A surface that mixes exposed aromatic and sulfur-containing side chains with charged ones poses a double problem: a binder must cover the greasy parts without stranding the polar groups beside them. Such was the site on a recombinase from Persicobacter, approached here with a nanobody. Every structure and binding effect described below was computed, not measured.

Target: MDEYEQWEAEVKKLQEENEGVLKGFQDYLERSGLSEKTIRVHVGNIEFFGNDYLTREDPTSLADGWSMIDEFLGYYFVRKCMWSSPATTRQYITSFKKFYAYYYEVGGISKETLEKVKFELKEGKEDWIDAHGELDELLGWDW

Starting nanobody: DVQLQASGGGSVQAGGSLRLSCVASQNVELFYAMGWYRQVPGSQRERVALIYDGITEYAGSVEGRFTISRDNAKNSIYLQMNNLKPEDSAVYYCRAQLFDDYWGQGTQVTVSS

Predicted structure:
């Protein structure tokens, strides 16, 4: 199996694993009493992060990928995603909080990792939201 | 590779209506977001309408007058534009995003007073 085929197989395997993880996350959110629309938003946010963002180069699991949240919300999401905004950034932060709490509960990450995720989300929030205004100013000056 | 074909532009009297269409060469359900943008010569391209994950959003200047919709069976999105004003005159572009970002070629809308 050549390098490309090996990479492609790794991506497919990871995405198949993520499907099971995301189904468990959906069930967790349903038990929390959230609306179907709200559940779809949170599951979709984690799906985009896990299946598209974390597999764009070297495939990375959701368990390890928490360390890439800062680059995702502070750079990639702002610059590359047409639905990015301060409001959708806050939605992604909530999705990450809920997902990693779930993932800890089911043994997917350690308590130490959960605390690092919580710290990262708290400390990064204002900078990630502010990045939207900064990009708009730069683009306006380039015209 | 994804291709977007925008159409439905034209000339209309103020207060009139037009419906823009954007047909994708791929299944539109695959896109994380789709939308409409417009550009007047000498100005920056501005976002007009966005559809993602069952949610629609609009620029304040068009809210209540414009409606974005998606038809998965026709691999299309639409922009229904009602109560058109001269300031709505622009080239309208559709945009769609998977991981990569795709743009249509644009369609001219001209609203005369």
């Amino acid at each position: 199996m050549d390098e490309y085929e090996q990479w492609e197989a790794e991506v497919k395997k990871l995405q198949e694993e993520n499907e099971g993880v995301l189904k468990g996350f959906q069930d967790y959110l349903e038990r929390s009493g959230l609306s179907e629309k709200t559940i779809r938003v949170h599951v979709g946010n984690i799906e985009f992060f896990g299946n598209d963002y974390l597999t764009r180069e070297d495939p990375t699991s959701l368990a390890d990928g928490w360390s890439m949240i800062d680059e995702f919300l502070g750079y990639y999401f702002v610059r590359k995603c047409m639905w990015s905004s301060p409001a959708t950034t806050r939605q992604y932060i909530t999705s990450f909080k809920k997902f990693y709490a779930y993932y800890y509960e089911v043994g997917g990450i350690s308590k130490e990792t959960l605390e690092k995720v919580k710290f990262e989300l708290k400390e990064g929030k204002e900078d990630w939201i502010d990045a939207h205004g900064e990009l708009d100013e730069l683009l306006g000056w380039d015209w | 590779d994804v291709q977007l074909q925008a159409s439905g532009g034209g000339s209309v009297q103020a207060g009139g209506s037009l419906r823009l269409s954007c047909v994708a060469s791929q299944n539109v359900e695959l896109f994380y977001a789709m939308g409409w943008y417009r550009q007047v010569p000498g100005s920056q391209r501005e976002r007009v309408a966005l559809i993602y994950d069952g949610i629609t959003e609009y620029a304040g200047s068009v809210e209540g007058r414009f409606t974005i919709s998606r038809d998965n069976a026709k691999n299309s999105i639409y922009l229904q534009m009602n109560n058109l004003k001269p300031e709505d005159s622009a080239v309208y572009y559709c945009r769609a995003q998977l991981f990569d970002d795709y743009w249509g070629q644009g369609t001219q809308v001209t609203v005369s007073s």

Residues were numbered sequentially along each chain, without an antibody scheme. Initially, all three of the binder's CDR loops converged on target Met82 and Trp83.

The first round placed p.Met34Tyr and p.Arg95Ile on the binder; predicted affinity decreased relative to the starting design. Met34 in CDR1 had grazed target Met82, while Arg95 in CDR3 had rested against it. The variant could not be placed reliably, and neither edit could be blamed individually.

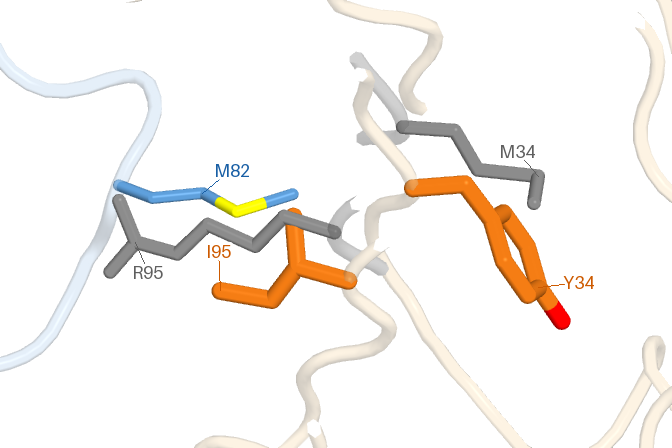
Binder edits p.Met34Tyr and p.Arg95Ile near target Met82, with old side chains gray, new ones orange and target residues blue. Throughout, dashed lines are the polar contacts of just the one model drawn; the text counts only contacts that most of the models share.

Next, p.Leu50Ile with p.Arg95Trp was evaluated, and the computed call was strongly unfavorable. Leu50 in CDR2 had lain against target Met82 and Trp83. Earlier branching there, or a bulky ring replacing Arg95, may have spoiled the fit, but no dependable pose emerged.

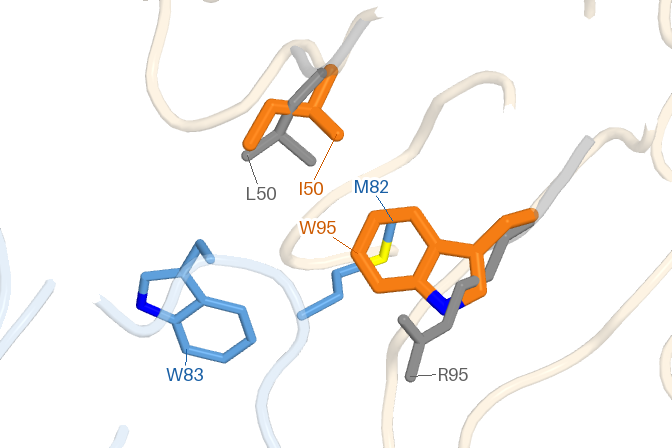
Edits p.Leu50Ile and p.Arg95Trp by target Met82 and Trp83, overlaid on the earlier pose.

Binding was then modelled for p.Asp53Asn with p.Ile55Val, which helped. In CDR2, Asp53 had only brushed target Arg40 and Val41, whereas neutral Asn53 hydrogen-bonded to the Arg40 backbone. The shorter Val55 left target Lys37, and binder Tyr32 lost its hold on target Asp52. The new bond possibly outweighed these losses, and both edits were carried forward.

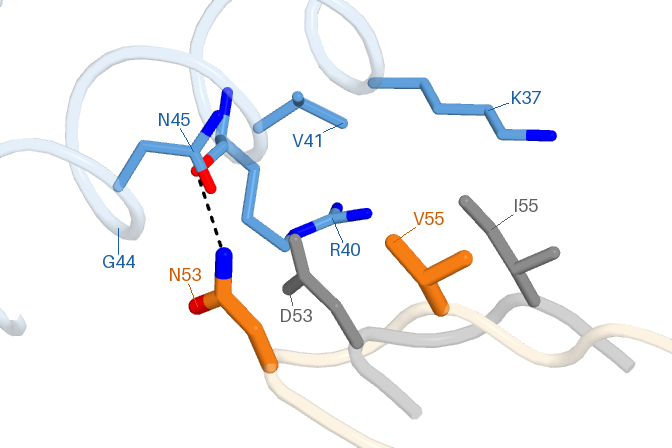
Edits p.Asp53Asn and p.Ile55Val beside target Lys37, Arg40 and Val41.

With p.Tyr52Asn and p.Phe99Ser, the complex was expected to form about as readily as with the best design so far. Binder Asn52 still met target Trp83, while Ser99 in CDR3 gave up the phenyl ring's contacts with target Asp52 and Arg56. Binder Tyr32 regained its bond to target Asp52, perhaps compensating. Neither edit was kept.

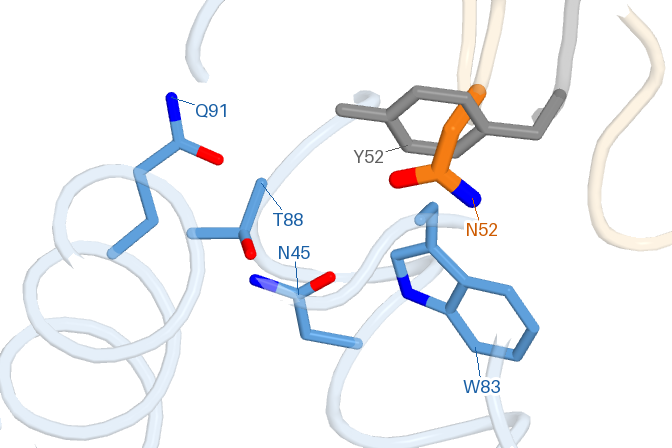
Edit p.Tyr52Asn among target Asn45, Trp83, Thr88 and Gln91.

For p.Tyr52Asp with p.Phe99Ser, the prediction was highly unfavorable, and the pose was uncertain. This variant differed from the previous one only in carrying aspartate instead of asparagine at binder position 52. A negative charge beside target Trp83 was presumably costly to shield from water.

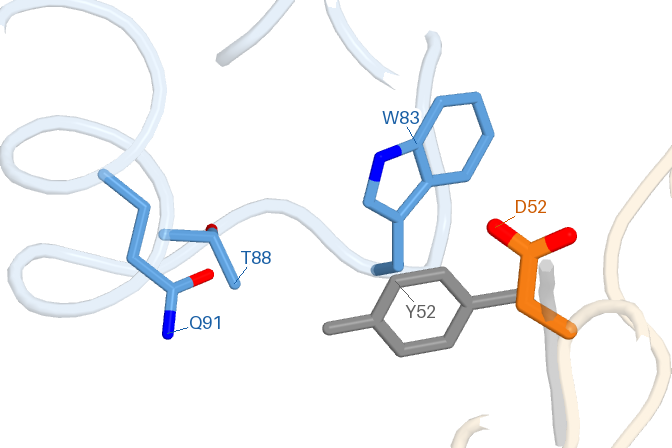
Edit p.Tyr52Asp near target Trp83, Thr88 and Gln91, superimposed on the earlier pose.

The sixth round introduced p.Gln97Thr; predicted affinity fell sharply. Gln97 in CDR3 had hydrogen-bonded to the backbone of target Lys80 and Met82. Threonine, probably too short to reach those groups, leaned on target Trp83 instead, and binder Arg47 lost its bond to the target Ser84 backbone.

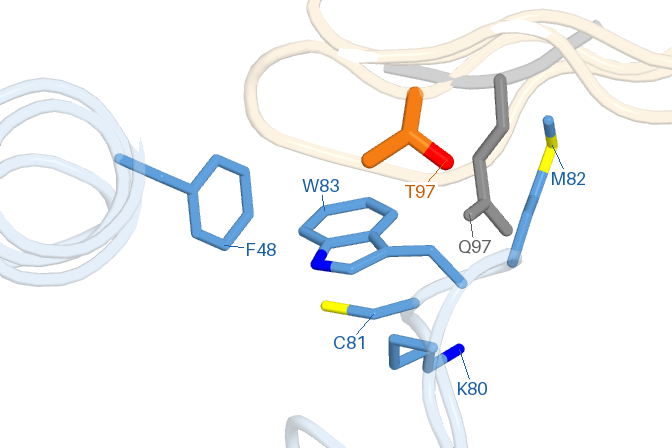
Edit p.Gln97Thr beside target Lys80, Cys81, Met82 and Trp83.

The pair p.Leu50Arg and p.Asn53Tyr was evaluated next, and the computed call was markedly unfavorable. Binder Leu50 had covered target Met82 and Trp83, and Asn53 had bonded to target Arg40. Placing a charge on that hydrophobic patch was a plausible cause, although the joint edits and unreliable pose left this open.

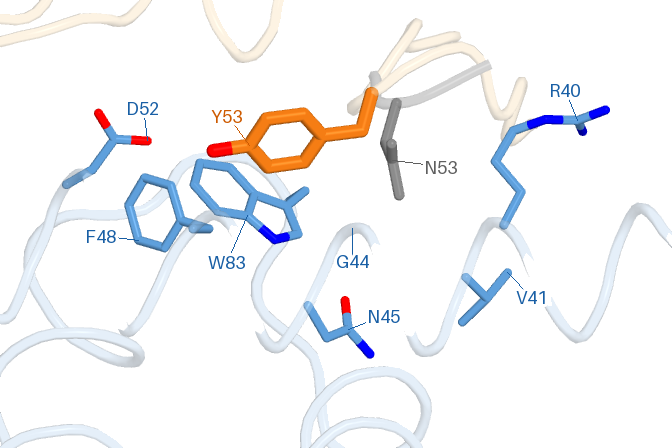
Edit p.Asn53Tyr near target Arg40, Val41, Gly44 and Trp83, laid over the earlier pose.

Binding was modelled for p.Phe99Ser alone, which neither helped nor hurt. Serine found no lasting partner, so the ring's contacts with target Asp52 and Arg56 apparently contributed little. The best design so far stood.

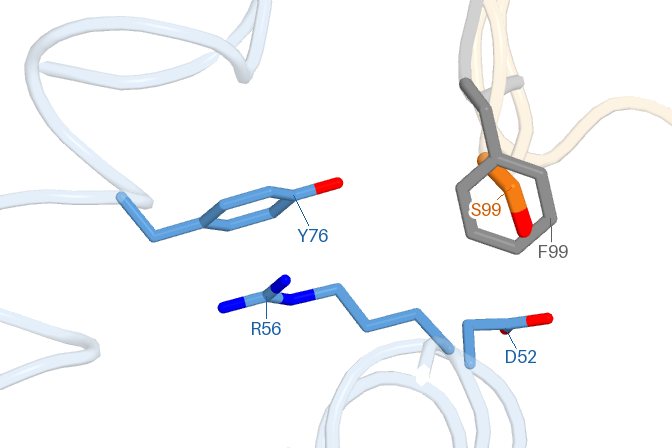
Edit p.Phe99Ser near target Asp52, Arg56 and Tyr76.

With p.Val28Ile and p.Asn53Phe, the complex was predicted to form more readily. Binder Phe53 traded the bond to target Arg40 for a broad contact with target Val41, Gly44, Asn45 and Trp83; glycine, lacking a side chain, can leave room for a ring against a helix. Position 28 in CDR1 had no stable contact before or after, suggesting that the ring mattered more, though this was not isolated. Both edits were retained.

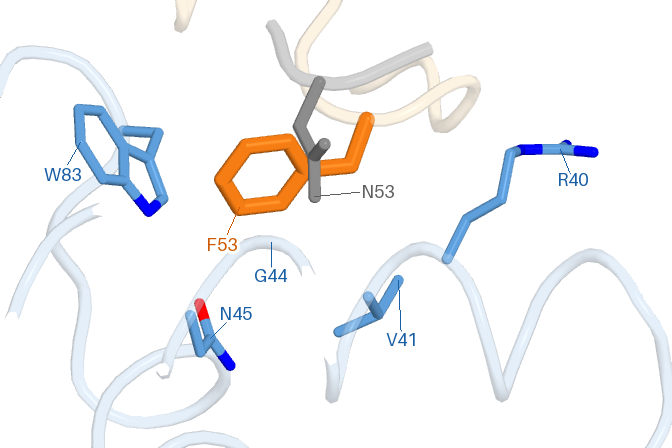
Edit p.Asn53Phe among target Arg40, Val41, Gly44, Asn45 and Trp83.

On this new background, p.Phe99Ser was predicted to be favorable. The binder lost its ring contacts and a backbone bond to target Arg56, but Ser99 and Tyr32 both now hydrogen-bonded to target Asp52. Small hydroxyl donors suit a carboxylate, which may explain the gain. The edit was adopted.

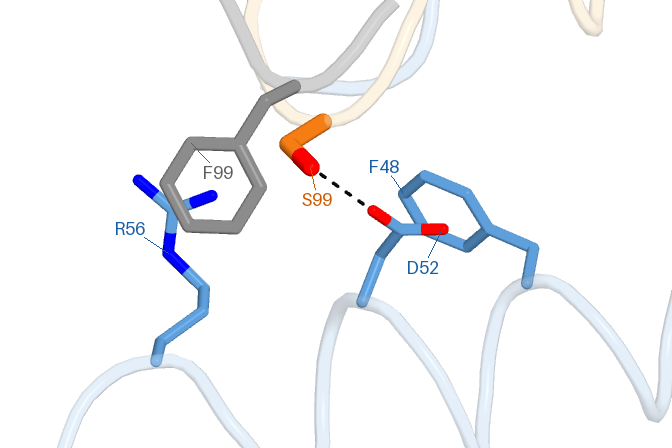
Edit p.Phe99Ser beside target Phe48, Asp52 and Arg56.

The following round placed p.Tyr32Phe in CDR1; predicted affinity decreased steeply. The ring still met target Phe48, Asp52 and Trp83, but without its hydroxyl it lost the bond to Asp52 and the contact with target Glu47. This position appeared to need a donor as well as a ring.

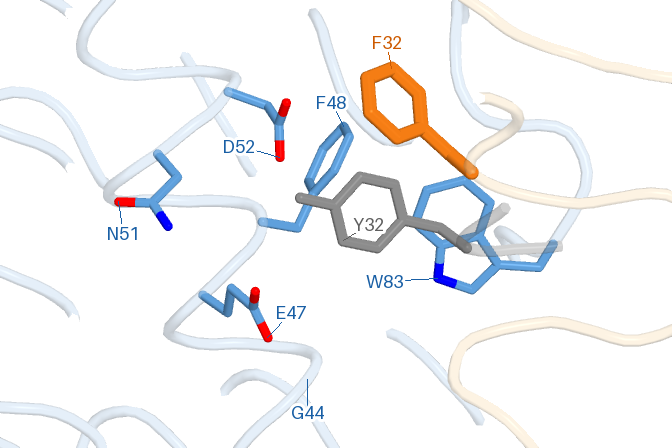
Edit p.Tyr32Phe among target Glu47, Phe48, Asp52 and Trp83.

When p.Phe53Val was evaluated, the computed call was heavily unfavorable. Valine kept target Val41 but no longer reached Gly44 or Trp83, and binder Ser99 lost its bond to target Asp52. Hydrophobicity without the ring's reach seemed insufficient.

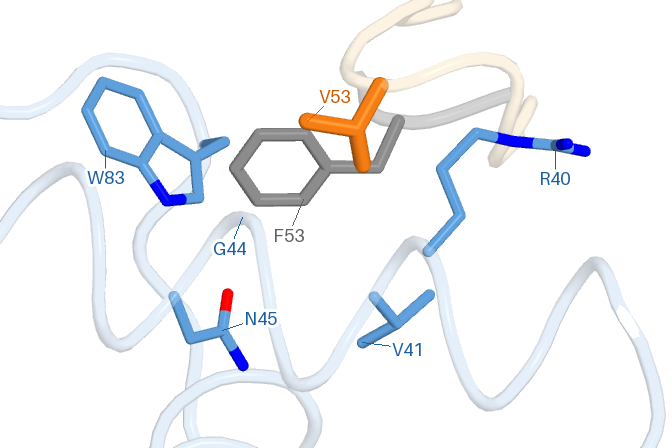
Edit p.Phe53Val beside target Val41, Gly44 and Trp83.

Binding was modelled for p.Tyr32Trp, which helped. Tryptophan preserved tyrosine's contacts with target Glu47, Phe48 and Trp83 and the hydrogen bond to target Asp52, for which its indole NH offered a donor. The larger ring may have covered this surface better, even though binder Ser99 released target Asp52. This became the best design so far.

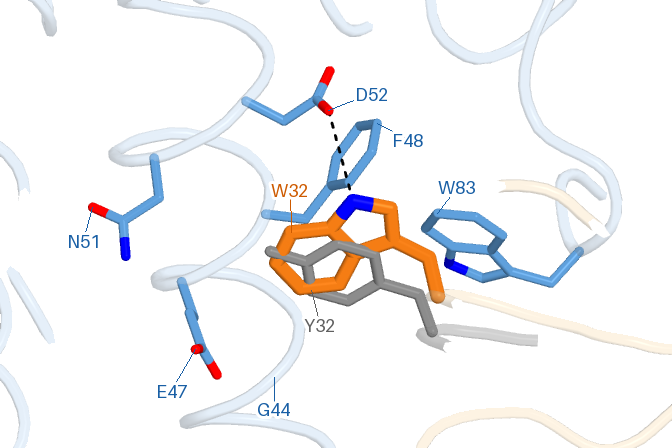
Edit p.Tyr32Trp among target Glu47, Phe48, Asp52 and Trp83.

With p.Glu57Tyr and p.Gln97Glu, the complex was expected to form far less readily. Tyr57 in CDR2 gained contact with target Thr88 and a bond to target Gln91. However, binder Glu97 lost the bond to the target Lys80 backbone, plausibly because a carboxylate cannot donate as an amide does. The pose shifted, and binder Phe53 left target Asn45 and Trp83. The effects of the two edits were not separated.

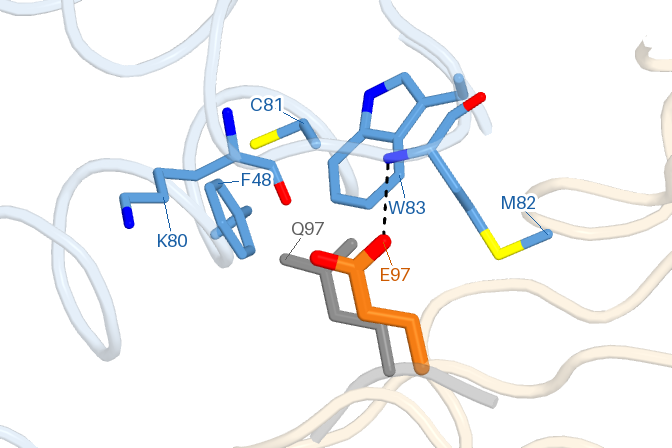
Edit p.Gln97Glu beside target Lys80, Cys81, Met82 and Trp83.

For p.Tyr58Arg, the prediction was essentially no effect. Both side chains at this CDR2 position merely skimmed target Trp143, and the edit was not kept.

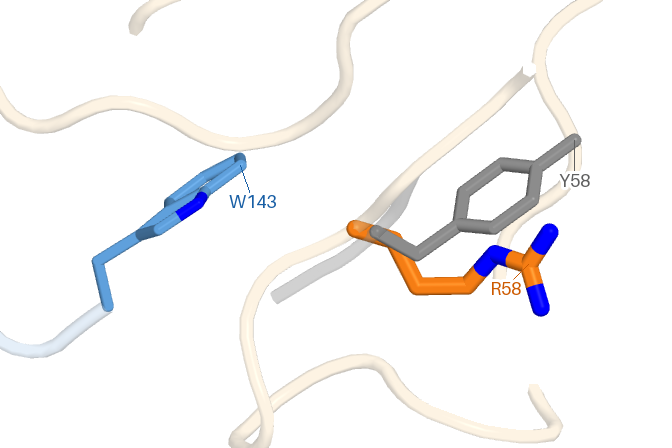
Edit p.Tyr58Arg near target Trp143.

The best design overall carried p.Val28Ile, p.Tyr32Trp, p.Asp53Phe, p.Ile55Val and p.Phe99Ser. It was predicted to bind far better than the start, with a confidently modelled interface.

Final nanobody: DVQLQASGGGSVQAGGSLRLSCVASQNIELFWAMGWYRQVPGSQRERVALIYFGVTEYAGSVEGRFTISRDNAKNSIYLQMNNLKPEDSAVYYCRAQLSDDYWGQGTQVTVSS

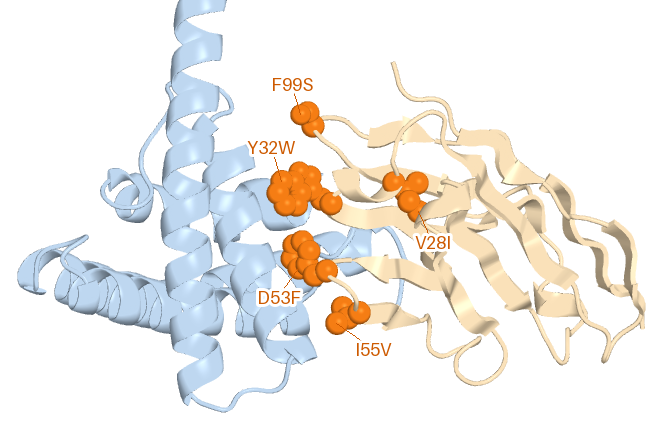
The final complex, with the target pale blue, the binder pale orange and side chains differing from the start as orange spheres.

Taken together, the predictions favored a binder that enclosed target Met82 and Trp83 while satisfying nearby polar groups. Binder position 32 called for an aromatic donor facing target Asp52, preferably tryptophan, and position 53 for a phenyl ring against target Gly44 and Trp83. Gln97 supplied a long, neutral amide for the target backbone, and serine suited position 99 once Ile28 and Phe53 were present. Leu50 and Arg95 seemed safest left alone, although they were only changed alongside other residues. The predictions argued against a negative charge at binder position 52, losing the donor at 32, and shortening the side chains at 53 or 97.